User: The target is an Fe/B12 periplasmic-binding domain-containing protein from Alphaproteobacteria.

Target sequence: MLFVLSLQNGRVMVGGRNSSADAIIGHAGGVNVASEIEGYKPMTDEAILAAAPDVILMMRNSGAANVTPAELFAMPSFSQTPAATGQRLIQMDGLYLLGFGPRTPLAARDLMAAIYPEAAIPSLKTAAAP

Starting antibody Fv, with heavy (HC) and light (LC) chains each numbered sequentially: VH: QVQLKQSDAELVKPGASVKISCKASGYDFTNSVMHWVKQKPEQGLDWIGYIVIKTDSAKYNEKFKDKVTLTADKSSSTASMHLNSLTSEDSAVYFCKRYSERHSYWGQGTTLTVSS VL: DILMTQSHKFMSTSVGDRVSITCKASQDIGDNVAWYQQKPGRSPKVLIYSASNRGTGVPDRFTGSGSGTDFTLTISNVQSEDLTDYFCQQGINYPRTFGVGTKLELK

The predicted pose of the binder on its target:
Amino acid sequence: MLFVLSLQNGRVMVGGRNSSADAIIGHAGGVNVASEIEGYKPMTDEAILAAAPDVILMMRNSGAANVTPAELFAMPSFSQTPAATGQRLIQMDGLYLLGFGPRTPLAARDLMAAIYPEAAIPSLKTAAAP
Amino acid sequence: QVQLKQSDAELVKPGASVKISCKASGYDFTNSVMHWVKQKPEQGLDWIGYIVIKTDSAKYNEKFKDKVTLTADKSSSTASMHLNSLTSEDSAVYFCKRYSERHSYWGQGTTLTVSS
Amino acid sequence: DILMTQSHKFMSTSVGDRVSITCKASQDIGDNVAWYQQKPGRSPKVLIYSASNRGTGVPDRFTGSGSGTDFTLTISNVQSEDLTDYFCQQGINYPRTFGVGTKLELK
């Protein structure tokens, strides 16, 4: 999973380790592919491609405003990622992702349901049984 | 230490196919992208394409898409470029490279000569 | 495709001089340019990335400048080992494209 803060001037700004996005990804049980980067910093096309994210996470109110999955996955950084195959772009309310308020557990749950719809449904039934 | 070691020079006939290999060492090959570049004398450099090693997903320069196939073998840390239907226009030096902003991670080059 | 144009194929200089090699992109590429040095029979070596940042182990006499469409590689205090080929590459789009190169020769 890769959190993208903004897409400006040919630069992709991502949420690395110790970012608020990293915390939400971790709470949702995801793996942050940008863990080699500290905080919010640029990540190159090559580094994104090599990390091979299966999901792209963005804020609805990001500086890149309302990008569609088709637009995102036409970009050089994302077109040859596993996320592109599934068109897996998740856009969430920025207040959830960056605020760390009383809604933080809800944002993590909603993200987890969005990234693992099949695993969450079958896993919840299986976990409830024992 | 990062190294990219390419296969030896090839002399082949028109119409044949050839495989140029690039063996990587000194870094995490699986979590990388391998690029290929063609250099003809006095014509400069042409980017051929890349392969994402983890997923085998490849992107090609449109001018090479019918000429070239890129593959990777994670178990041997080897990326390969396959050229088909060779003509004299394919005679060049071919490089594999691992992208780095700050470092120069290129193979030594493989000279391909296509001659009757 | 983004065309990278180096207006001079050859440039003459002397050891100790200051020389500037230019590269023009056919569209705005921001700072997404790299400069390479290539000696005969050798693979290319990165000198400058992101228009102005020196690669690892690159001497201070190499500097890069420019943004948008116009880029310059400047070599101050030219050394004899600098009398070789230089080319630019854009890194914003695929296919990646290169300038045809500028050969720096002894005057």

Model: All structures and binding changes here are computed predictions, not measurements.

User: How does G to Y at LC position 30 rank against the starting design?

Model: Above it in predicted binding, making this mutant the current lead. The CDR-L1 glycine has no stable contact, while tyrosine rests against target N9, probably adding buried surface.

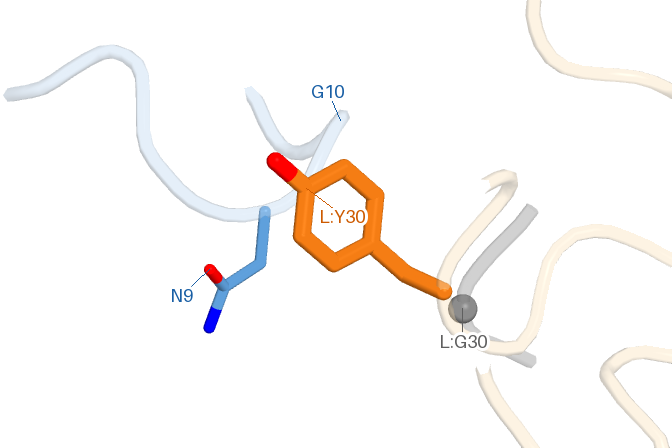
LC G to Y at position 30 beside target N9 and G10, with the old side chain gray, the new one orange and target residues blue. Dashes in these pictures mark polar contacts in a single prediction; the text goes by what most predictions agree on, which may be fewer bonds.

User: True or false: N to L at LC position 32 weakens binding.

Model: True, and by a large predicted margin. The CDR-L1 asparagine only grazes target N9 and G10. The leucine mutant cannot be placed reliably, so contacts offer no explanation.

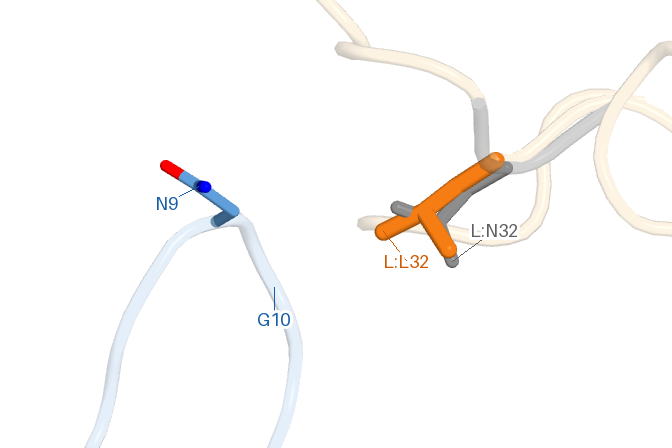
LC N to L at position 32, overlaid on the earlier pose near target N9 and G10.

User: Is binding better with Y to F at HC position 50 plus Y to R at LC position 94?

Model: No, it is predicted to be far worse. In the lead, HC Y50 in CDR-H2 lies against target L49 and Q80, and LC Y94 in CDR-L3 against target P76. The mutant's placement is uncertain, and neither substitution can be singled out.

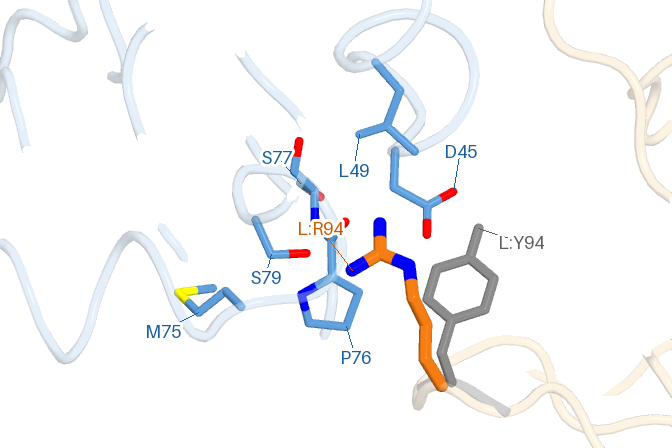
LC Y to R at position 94, overlaid on the earlier pose near target D45, L49 and P76.

User: Where does a mutant with S to R at HC position 57 and Y to R at HC position 99 stand?

Model: Ahead in the predictions, so it becomes the current lead. HC S57 hydrogen-bonds to target Q80; the longer arginine lies along Q80 and T81 and hydrogen-bonds to T85. In CDR-H3, HC R99 turns tyrosine's packing against target E46 into a salt bridge. Reach and charge pairing may both help, but their shares are unknown.

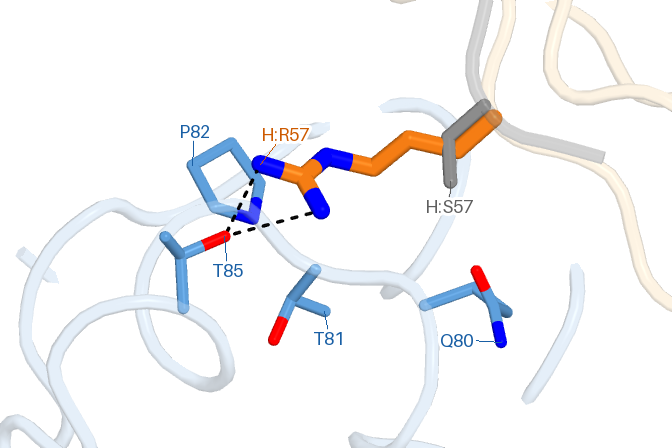
HC S to R at position 57 with target Q80, T81, P82 and T85.

User: Any penalty from HC N to D at position 31 and Y to M at 50, with LC Y to L at 30 and N to P at 93?

Model: Yes, a large predicted penalty. HC M50 keeps target Q80 but loses L49, and LC L30 keeps target N9 but loses G10, which tyrosine also reaches in the lead. HC 31 and LC 93 remain peripheral. The lead's hydrogen bond from LC Y94 to target D45 and salt bridge from LC R96 to target E46 also vanish, suggesting wider disruption.

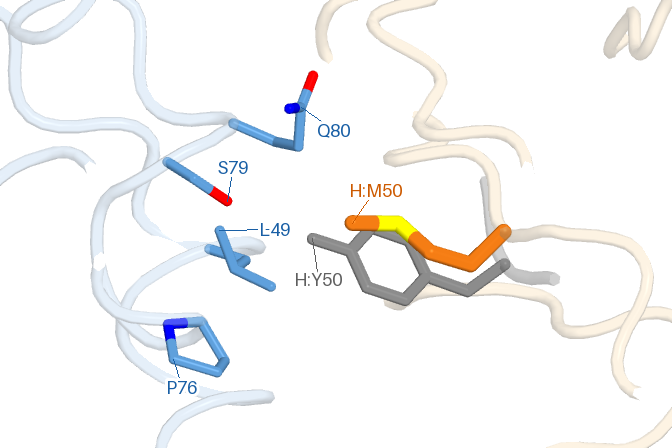
HC Y to M at position 50 with target L49, P76, S79 and Q80.

User: Does V to I at HC position 52, with N to L at LC position 32, improve binding?

Model: No, predicted binding falls sharply. HC V52 normally meets target L49, but this mutant has no dependable pose. The LC substitution has already done as badly alone, so isoleucine's effect is unclear.

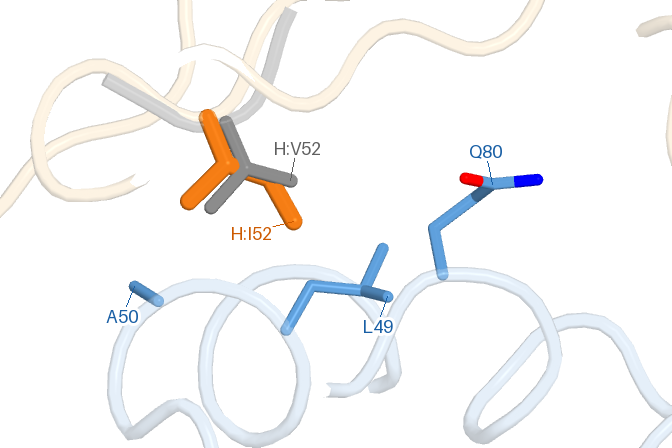
HC V to I at position 52, overlaid on the earlier pose near target L49, A50 and Q80.

User: How do HC N to Y at position 31, V to M at 52 and R to I at 57 rank together with LC Y to I at 94?

Model: Far below the current lead in predicted binding. The isoleucine side chains cannot supply the hydrogen bonds that HC R57 makes to target T85 and LC Y94 to target D45. That may matter, but no trustworthy structure emerges to show it.

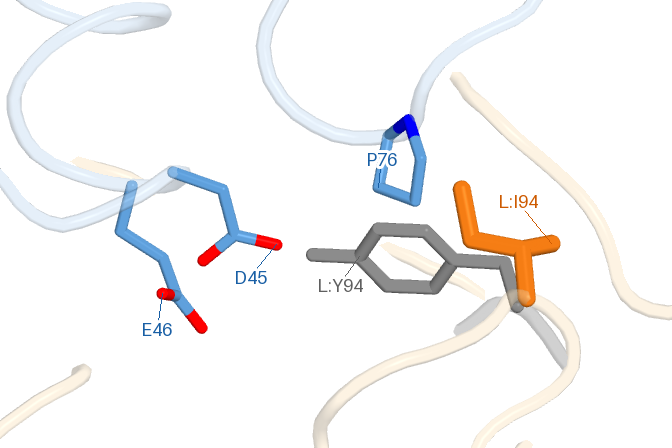
LC Y to I at position 94, overlaid on the earlier pose near target D45, E46 and P76.

User: True or false: Y to L at HC position 50 loosens binding.

Model: True, the modelled binding is weaker. Tyrosine spans target L49 and Q80, whereas leucine just brushes L49, and LC R96 loses its salt bridge to target E46. Hydrophobicity alone seems insufficient here.

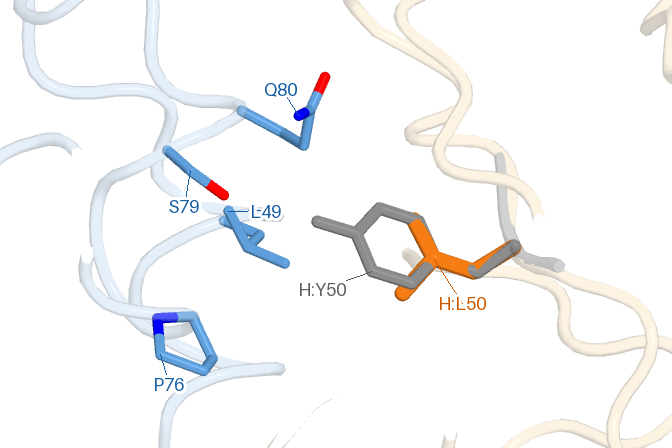
HC Y to L at position 50 with target L49, P76, S79 and Q80.

User: Is binding better with R to S at HC position 57 and Y to L at LC position 94?

Model: No, it is expected to be much worse. HC S57 regains its hydrogen bond to target Q80 but misses T81 and T85. LC L94 still touches target P76 but, lacking a hydroxyl, loses the bond to D45. LC R96 also parts from target E46. Either substitution could be responsible.

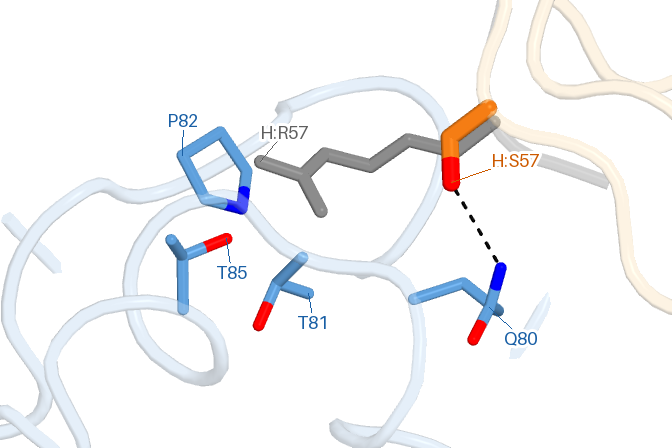
HC R to S at position 57 with target Q80, T81, P82 and T85.

User: Where do HC V to I at position 52 and R to N at 99, plus LC Y to D at 30 and Y to H at 94, leave the design?

Model: Far behind the current lead, by prediction. The mutant removes HC R99's positive charge beside target E46 and replaces the LC tyrosines touching target N9, G10, D45 and P76. With no credible pose, the cause stays open.

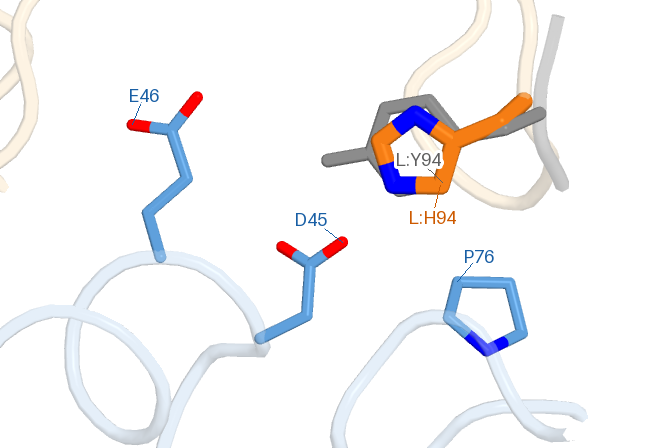
LC Y to H at position 94, overlaid on the earlier pose near target D45, E46 and P76.

User: Any penalty from HC A to T at position 58, with LC N to L at 32, G to E at 91 and I to R at 92?

Model: None; it is a predicted bonus, and this mutant becomes the current lead. LC L32 now sits against target G10, which LC 92 gives up as arginine, only skimming target P76. LC E91 has no lasting contact, HC T58 remains marginal at target Q80, and HC V33 trades target E46 for L49. Given its earlier results, LC L32 seems to depend on its neighbors, perhaps using space vacated by LC I92. No substitution earns individual credit.

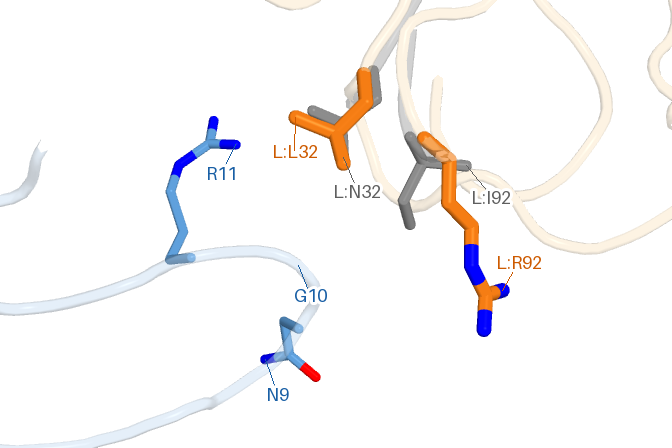
LC N to L at position 32 and I to R at 92 with target N9, G10 and R11.

User: Does R to K at HC position 99 improve binding?

Model: No, it is predicted to be roughly neutral, so arginine stays. In this lead, HC R99 touches target E46 without a salt bridge, and lysine does likewise. Either long, positive side chain seems to suit this acidic neighbor.

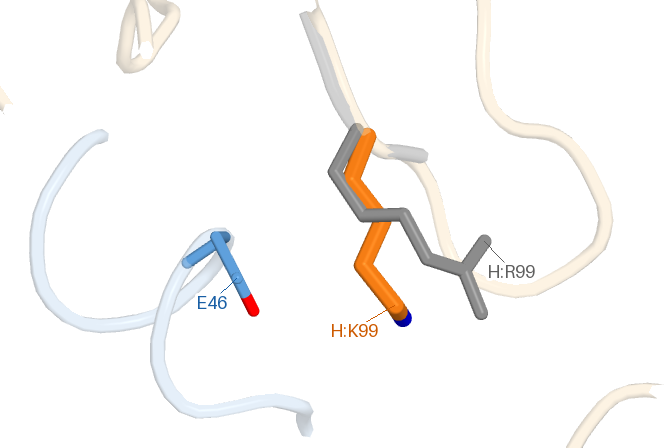
HC R to K at position 99 with target E46.

User: How does T to Y at HC position 55 rank?

Model: Far below the current lead in the model. This CDR-H2 threonine nestles against target P82. Tyrosine meets target A52 instead, and HC R57 loses target Q80, suggesting that the ring is too bulky to fit the same way.

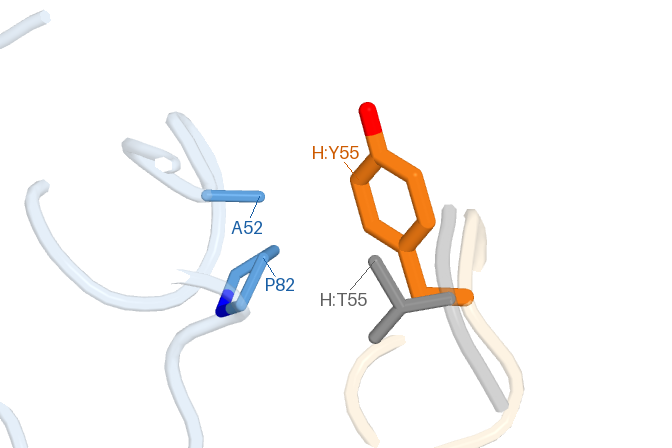
HC T to Y at position 55 with target A52 and P82.

User: True or false: Y to R at LC position 94, on its own, weakens binding.

Model: True, predicted binding is far weaker. Tyrosine hydrogen-bonds to target D45 and E46 while resting on P76. Arginine forms a salt bridge with D45 and a hydrogen bond to P76's backbone, but loses the E46 bond and the ring's packing. HC T55 and R57 also lose contacts across target Q80 to P82. Charge pairing apparently cannot replace tyrosine's fit.

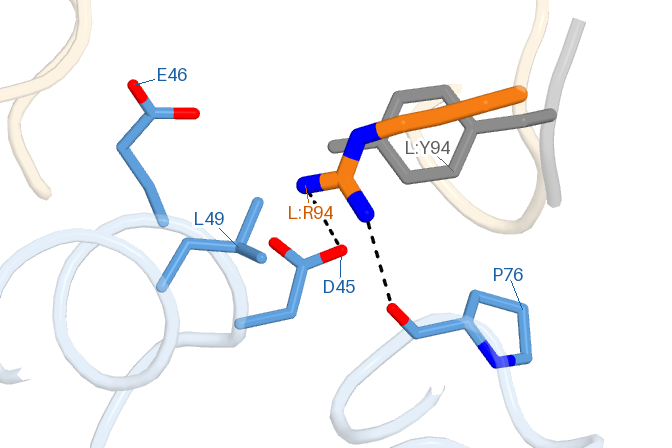
LC Y to R at position 94 with target D45, E46, L49 and P76.

User: Which design is best overall, and what does this target want?

Model: The current lead, predicted to bind far better than the start: VH: QVQLKQSDAELVKPGASVKISCKASGYDFTNSVMHWVKQKPEQGLDWIGYIVIKTDRTKYNEKFKDKVTLTADKSSSTASMHLNSLTSEDSAVYFCKRRSERHSYWGQGTTLTVSS VL: DILMTQSHKFMSTSVGDRVSITCKASQDIYDLVAWYQQKPGRSPKVLIYSASNRGTGVPDRFTGSGSGTDFTLTISNVQSEDLTDYFCQQERNYPRTFGVGTKLELK

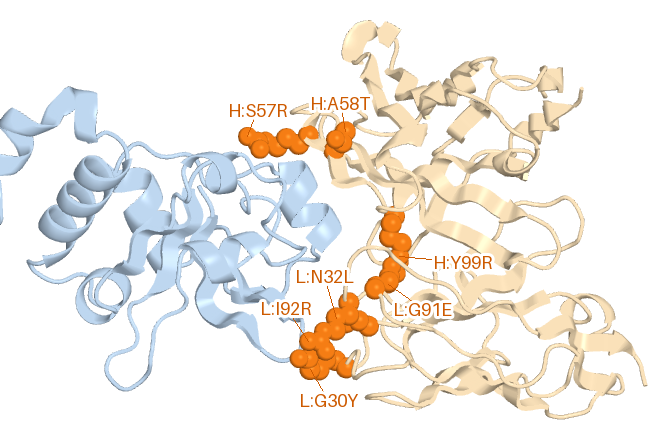
The final complex, with the target pale blue, the binder pale orange and side chains changed from the start as orange spheres.

The predictions favor polar and positive partners for target D45 and E46: LC Y94, LC R96, HC H35, and arginine or lysine at HC 99. Target L49 and A50 take hydrophobic packing from HC V33, with HC V52 and Y50 also covering L49. Target Q80 to T85 suits a compact HC T55 and a long, hydrogen-bonding HC R57. At target N9 to R11, the favored partners are an aromatic LC Y30, an acidic LC D31 paired with R11, and LC L32 alongside its accompanying substitutions.

The predictions argue against replacing the tyrosines at HC 50 or LC 94, putting a bulky ring at HC 55, or introducing LC L32 alone.